# Side-chain swaps in an antibody against a DUF2255 protein

The target, a DUF2255 family protein from Actinomycetes: MTLAQARTQTCTVITRGRRTGAHHVTRVWFTVIDAHFYAASRRGLQGDWLQNALHSGSLEVRAMGSSWRGPASLVAVEDAPRVVEAFAEKYYKHPKVIAAWRQHAPTFVEVDLREQNAAT

The starting antibody Fv: VH: EVQLVESGAEVKKPGSSVKVSCMASGGTFSRYYYSWVRQAPGQGLEWMGGIAPSYGGINYAQKFQGRVTITADASTSTVYMELSSLRSEDTAVYYCAREPTFSPRSRRSSSGYVWGQGTTVTVSS VL: QSALTQPASLSGSPGQSITISCSGSSSNIIEDQPFSWYQQHPGKAPKLIIYDDDDRASGVSDRLSGSKSGTTASLTISGLQAEDEADYYCSSYANNSELVFGGGTKLTVL

HC and LC denote the antibody's heavy and light chains, each numbered sequentially. All structures and outcomes here come from computer predictions, not measurements.

## The site

The site combines the target's N-terminal helix (Leu3 to Arg7), a strand bearing Val32, helical Glu89 and Lys90, and loop residues including Thr2, Thr8, Gln9, Ala35 and Tyr92.

Initially, HC Tyr33, Glu99 and Thr101 and LC Tyr93 surround target Leu3. Target Arg7 forms a salt bridge with HC Glu99 and hydrogen bonds with the backbone of HC Pro100 and Thr101. Each mutant is compared with the baseline, the best design so far.

## Tyrosine in place of HC Ser103 and LC Asp32

This double swap probably impairs binding severely. HC Tyr103 keeps serine's contact with target Tyr92 and adds a hydrogen bond to Arg7. LC Tyr32, however, loses aspartate's hydrogen bonds to target Thr8 and the Gln9 backbone, and LC Pro34 leaves target Arg7. These losses plausibly outweigh the gains.

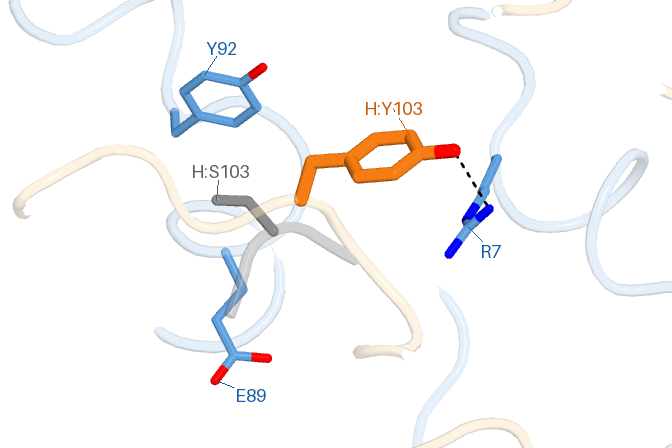
Tyrosine (orange) in place of HC Ser103 (gray), with target Arg7, Glu89 and Tyr92 (blue). Only one of the repeated predictions is pictured each time, with dashes for its possible hydrogen bonds; a bond that most other predictions lack is treated as absent in the text.

## Isoleucine in place of HC Thr101, lysine of HC Arg105, histidine of HC Arg107

This mutant's predicted affinity rises, making it the new baseline. The contacts hardly change: HC Ile101 still meets target Leu3 and Arg7, HC Lys105 still lies against target Tyr92, and position 107 has no stable partner. Nonpolar isoleucine may suit leucine better than threonine does, but no swap is isolated.

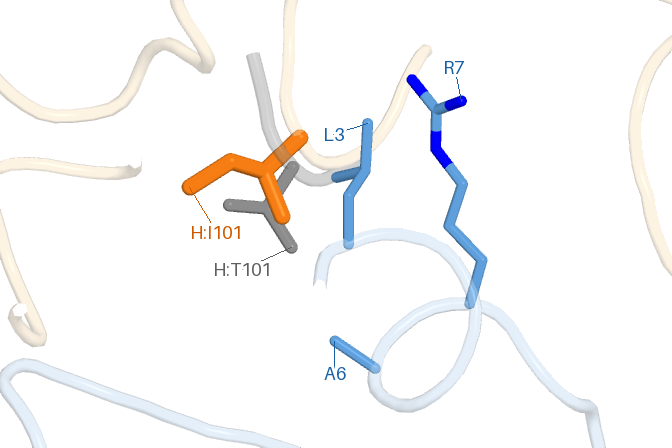
Isoleucine in place of HC Thr101, with target Leu3, Ala6 and Arg7.

## Tyrosine in place of HC Ser54, tryptophan of HC Phe102

The predicted outcome here is a loss of affinity. HC Trp102 touches the same target residues as phenylalanine: Ala6, Arg7, Glu89 and Lys90. HC Tyr54 reaches target Ile33, where serine only grazed Asp34 and Ala35, and HC Tyr55 gains backbone partners on the target. The contacts leave the decline unexplained.

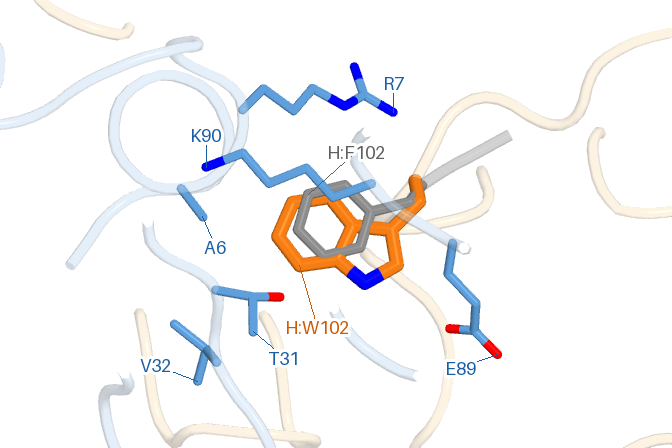
Tryptophan in place of HC Phe102, with target Ala6, Arg7, Val32, Glu89 and Lys90.

## Arginine in place of HC Tyr33, lysine of HC Ser54

Computed affinity after these swaps turns out far lower. No reliable pose emerges, so the new contacts are unknown. Trading the ring against target Leu3 for a charged group may be costly.

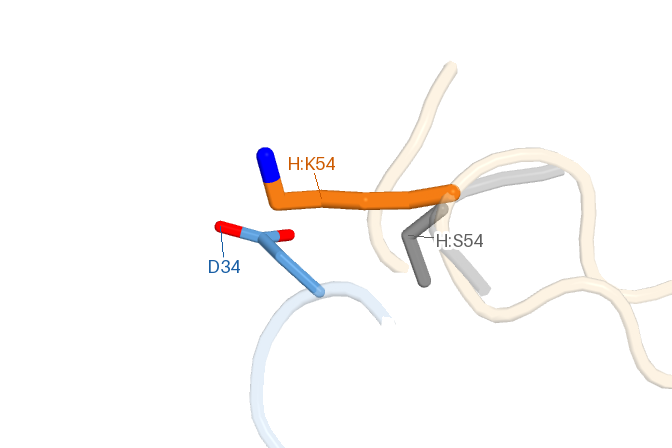
Lysine in place of HC Ser54, overlaid on the baseline pose, with target Asp34.

## Leucine in place of HC Tyr55, valine of HC Ser103

I read this pair as a predicted gain for binding, and it becomes the baseline. HC Tyr55 touched target Met1, Val32 and Ala35; leucine settles against Ala6 and Val32, both nonpolar. Next door, HC Ser54 gains a backbone-to-backbone hydrogen bond with target Ala35. HC Val103, like serine, makes only glancing contact, so position 55 is the likelier contributor.

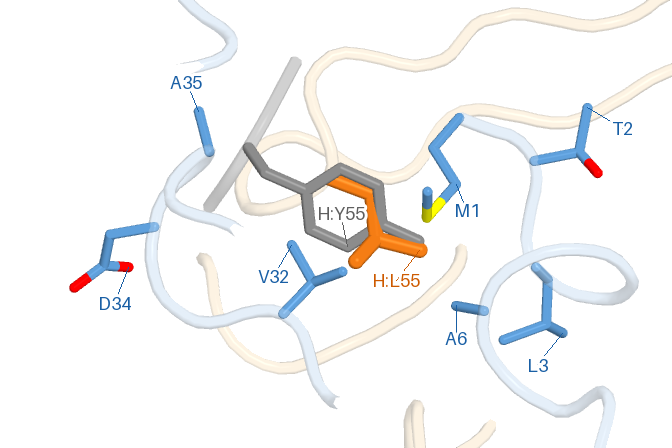
Leucine in place of HC Tyr55, with target Met1, Ala6, Val32 and Ala35.

## Glutamate in place of HC Asn59, leucine of HC Ile101, isoleucine of LC Asp32

These swaps probably weaken binding greatly, and the complex cannot be modelled confidently. The original residues touched target Thr2, Leu3, Arg7, Thr8 and Gln9. Isoleucine cannot reproduce the side-chain hydrogen bonds of LC Asp32, though either HC swap could also matter.

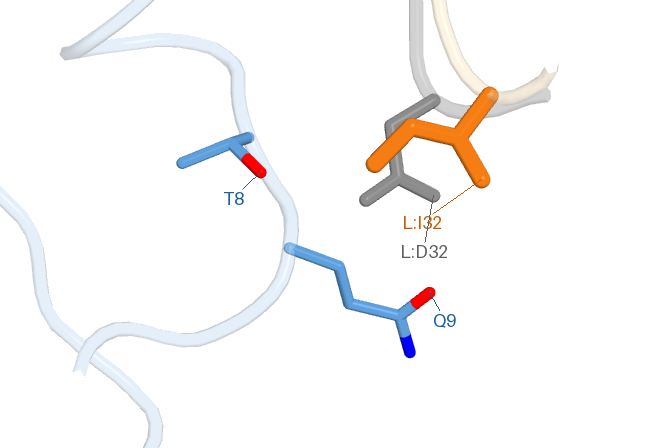
Isoleucine in place of LC Asp32, overlaid on the baseline pose, with target Thr8 and Gln9.

## Tyrosine in place of HC Leu55 and HC Phe102, serine of HC Gly57

This mutant's affinity probably sinks below the baseline. HC Tyr102 and Ser57 add hydrogen bonds to the target backbone at Val32 and Met1, respectively. But HC Tyr55 trades target Ala6 and Val32 for Ala35, and the HC Ser54 backbone bond disappears. New hydrogen bonds apparently need not compensate for disturbed packing.

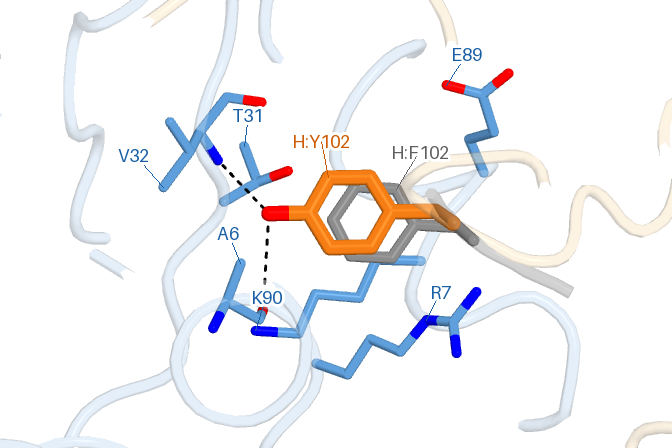
Tyrosine in place of HC Phe102, with target Arg7, Val32, Glu89 and Lys90.

## Glutamine in place of HC Leu55, phenylalanine of LC Tyr93, tryptophan of LC Ser97

The prediction is a large loss of affinity, with no dependable pose. Glutamine brings polarity where leucine met target Ala6 and Val32. Phenylalanine drops a hydroxyl near target Leu3 and Ala4, and tryptophan replaces a small hydrogen-bonding partner of target Thr2. Any could be responsible.

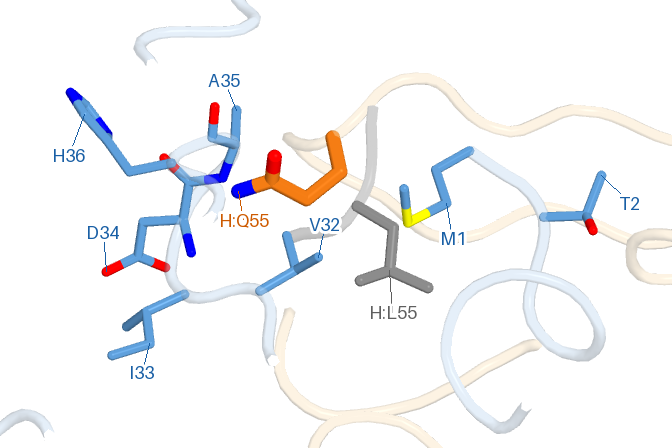
Glutamine in place of HC Leu55, overlaid on the baseline pose, with target Val32 through His36.

## Tyrosine in place of HC Leu55, threonine of HC Ile101, serine of LC Asn95

Modelled affinity comes out much lower. HC Tyr55 leaves target Ala6 and Val32 for Met1 and Ala35, and the HC Ser54 backbone bond is lost again. HC Thr101 retains isoleucine's contacts, while LC Ser95, like asparagine, merely brushes target Met64. Suspicion falls on the two HC reversions.

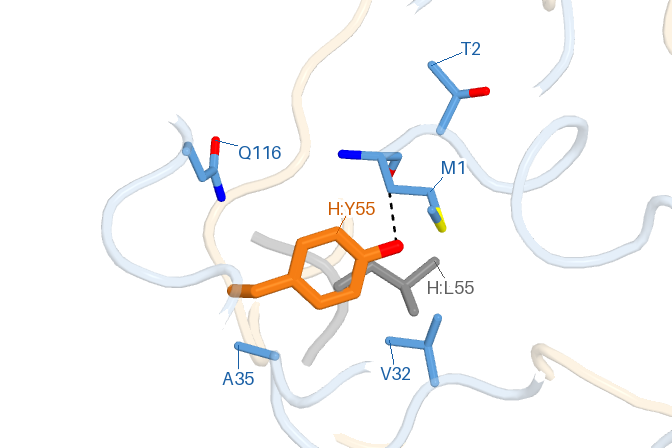
Tyrosine in place of HC Leu55, with the old binder overlaid on the new pose, near target Met1, Val32 and Ala35.

## Phenylalanine in place of HC Val103, tyrosine of LC Asp55

As I see it, this pair is about neutral for predicted binding, so the baseline stays. HC Phe103 rests on target Tyr92, which valine only skimmed; LC position 55 skims it before and after. Extra aromatic bulk here seems to buy little.

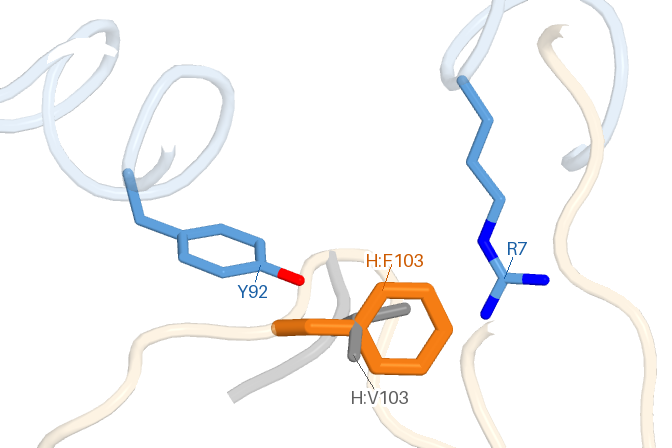
Phenylalanine in place of HC Val103, with target Arg7 and Tyr92.

## Arginine in place of HC Tyr33, isoleucine of HC Val103

These swaps probably impair binding sharply. HC Arg33 still touches target Leu3, and HC Ile103 packs against target Tyr92. Since position 103 seemed to tolerate phenylalanine, the likelier culprit is arginine's charge beside a nonpolar side chain.

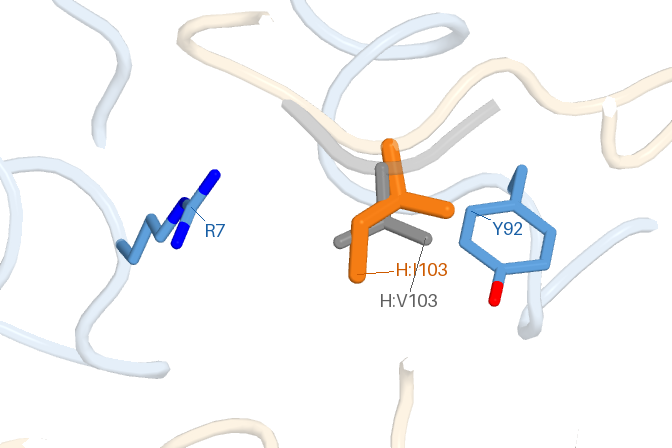
Isoleucine in place of HC Val103, with target Arg7 and Tyr92.

## Tyrosine in place of HC Leu55, threonine of HC Ile101

Affinity probably falls far below the baseline, so these reversions suffice without the LC Asn95 swap. HC Tyr55 abandons target Ala6 and Val32 for Met1, HC Thr101 keeps the same partners, and LC Asp32 loses its bond to target Thr8. This supports leucine and isoleucine as a pair, without separating them.

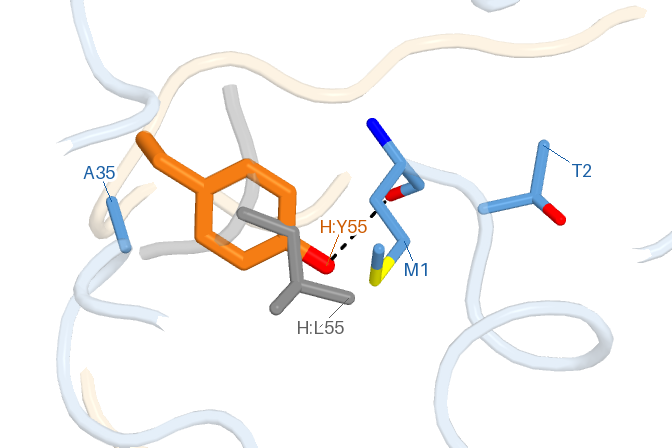
Tyrosine in place of HC Leu55, with the old binder overlaid on the new pose, near target Met1, Thr2 and Ala35.

## Threonine in place of HC Tyr33, valine of HC Pro100

The expected outcome is reduced affinity. Both positions keep their partners, target Leu3 and Arg7 respectively. Elsewhere, LC Asp55 gains a hydrogen bond to target Tyr92, but LC Asp32 loses its bond to Thr8, and LC Asp52 its salt bridge to target Lys93. A smaller side chain and a less rigid loop may shift the fit.

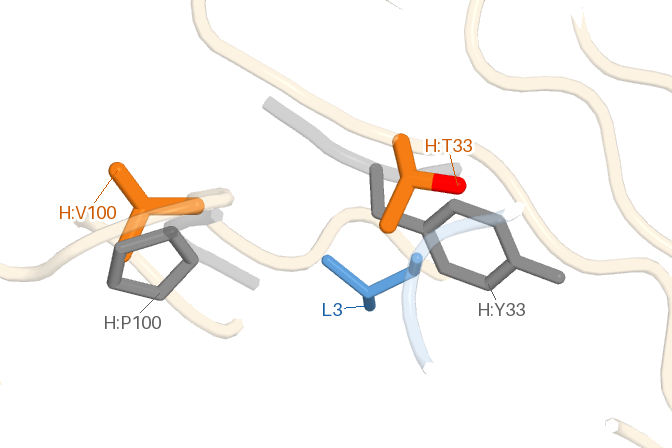
Valine in place of HC Pro100 and threonine in place of HC Tyr33, with target Leu3.

## Tryptophan in place of HC Tyr33 and LC Gln33, glutamine of LC Pro34

Predicted affinity turns out far lower, and the pose is too uncertain to interpret. The original residues contacted target Leu3, Ala4 and Arg7, including a hydrogen bond from LC Gln33 to the Ala4 backbone. Two bulky indoles may crowd this helix.

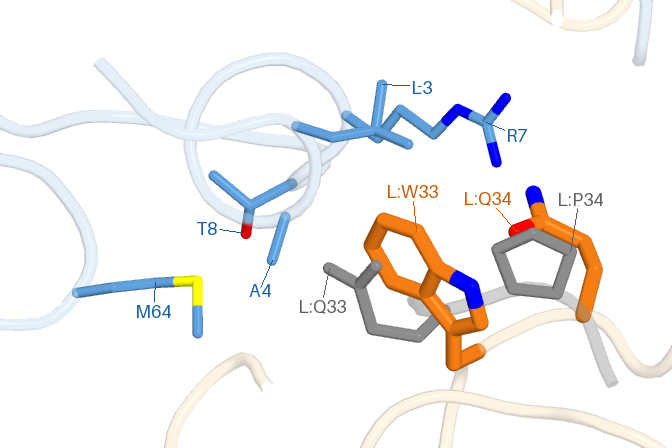
Tryptophan in place of LC Gln33 and glutamine in place of LC Pro34, with target Leu3, Ala4, Arg7 and Thr8.

## Phenylalanine in place of HC Leu55, isoleucine of HC Phe102

I take this pair to be a predicted loss for binding. HC Phe55, much like tyrosine, moves to target Met1 and Ala35, and the HC Ser54 backbone bond goes. HC Ile102 keeps target Glu89 but loses Arg7 and Lys90, perhaps lacking the ring's broad face.

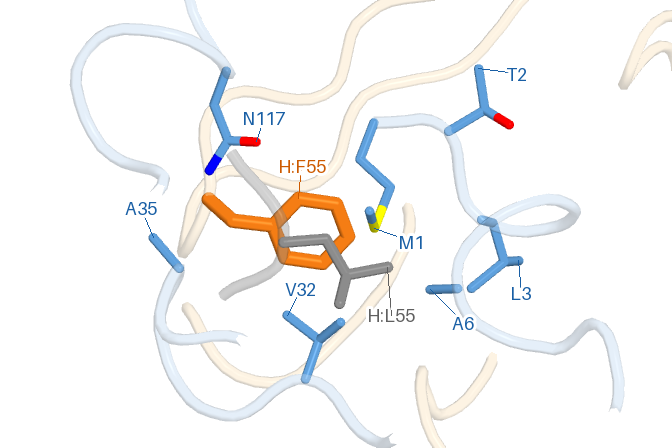
Phenylalanine in place of HC Leu55, with target Met1, Ala6, Val32 and Ala35.

## Threonine in place of HC Glu99, glutamine of LC Pro34

These swaps probably damage binding badly. HC Thr99 loses contact with target Leu3 and offers Arg7 only a hydrogen bond instead of a salt bridge. LC Gln34 scarcely reaches that arginine, which proline packed against. Both changes plausibly loosen the hold on it.

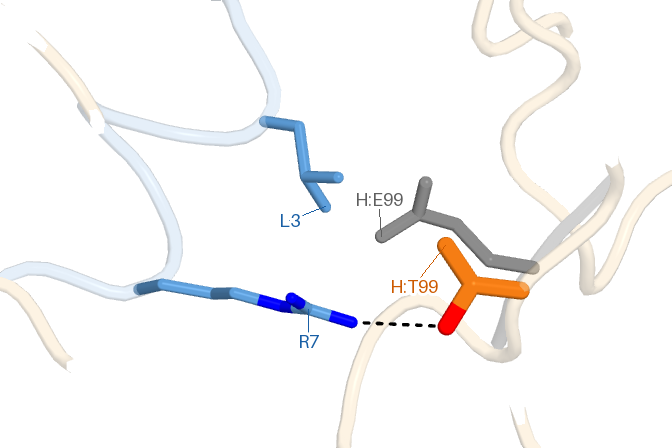
Threonine in place of HC Glu99, with target Leu3 and Arg7.

## The resulting design

The best design overall: VH: EVQLVESGAEVKKPGSSVKVSCMASGGTFSRYYYSWVRQAPGQGLEWMGGIAPSLGGINYAQKFQGRVTITADASTSTVYMELSSLRSEDTAVYYCAREPIFVPKSHRSSSGYVWGQGTTVTVSS VL: QSALTQPASLSGSPGQSITISCSGSSSNIIEDQPFSWYQQHPGKAPKLIIYDDDDRASGVSDRLSGSKSGTTASLTISGLQAEDEADYYCSSYANNSELVFGGGTKLTVL

It carries HC Leu55, Ile101, Val103, Lys105 and His107. It is predicted to bind better than the start, with moderate confidence in the interface.

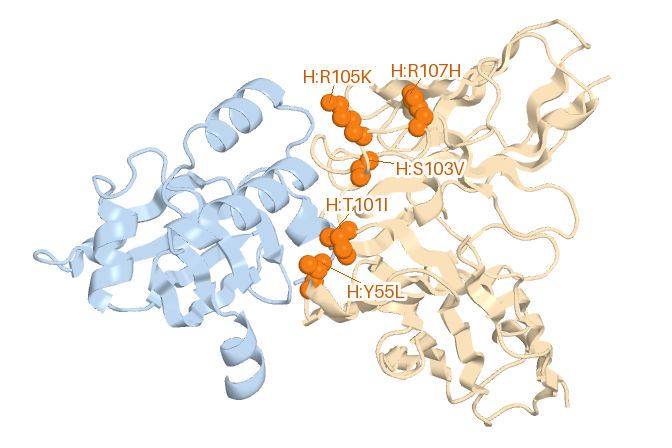
The final complex, target pale blue and binder pale orange, with changed side chains as orange spheres.

## What this target wants

Because swaps came in groups, individual preferences are inferences. The predictions favor a largely nonpolar surround for target Leu3, from HC Tyr33 and Ile101 and LC Tyr93, and an aliphatic leucine at HC 55 against target Ala6 and Val32.

Around target Arg7, they favor acidic HC Glu99, the backbone bonds of HC Pro100 and Ile101, and packing from HC Phe102 and LC Pro34. Polar LC Asp32, Gln33 and Ser97 supply hydrogen bonds to target Thr8 and Gln9, Ala4, and Thr2, respectively.

The predictions argue against arginine at HC 33, aromatic rings at HC 55, and trading those polar LC residues for bulky or nonpolar ones. Added bulk beside target Tyr92 shows no predicted benefit.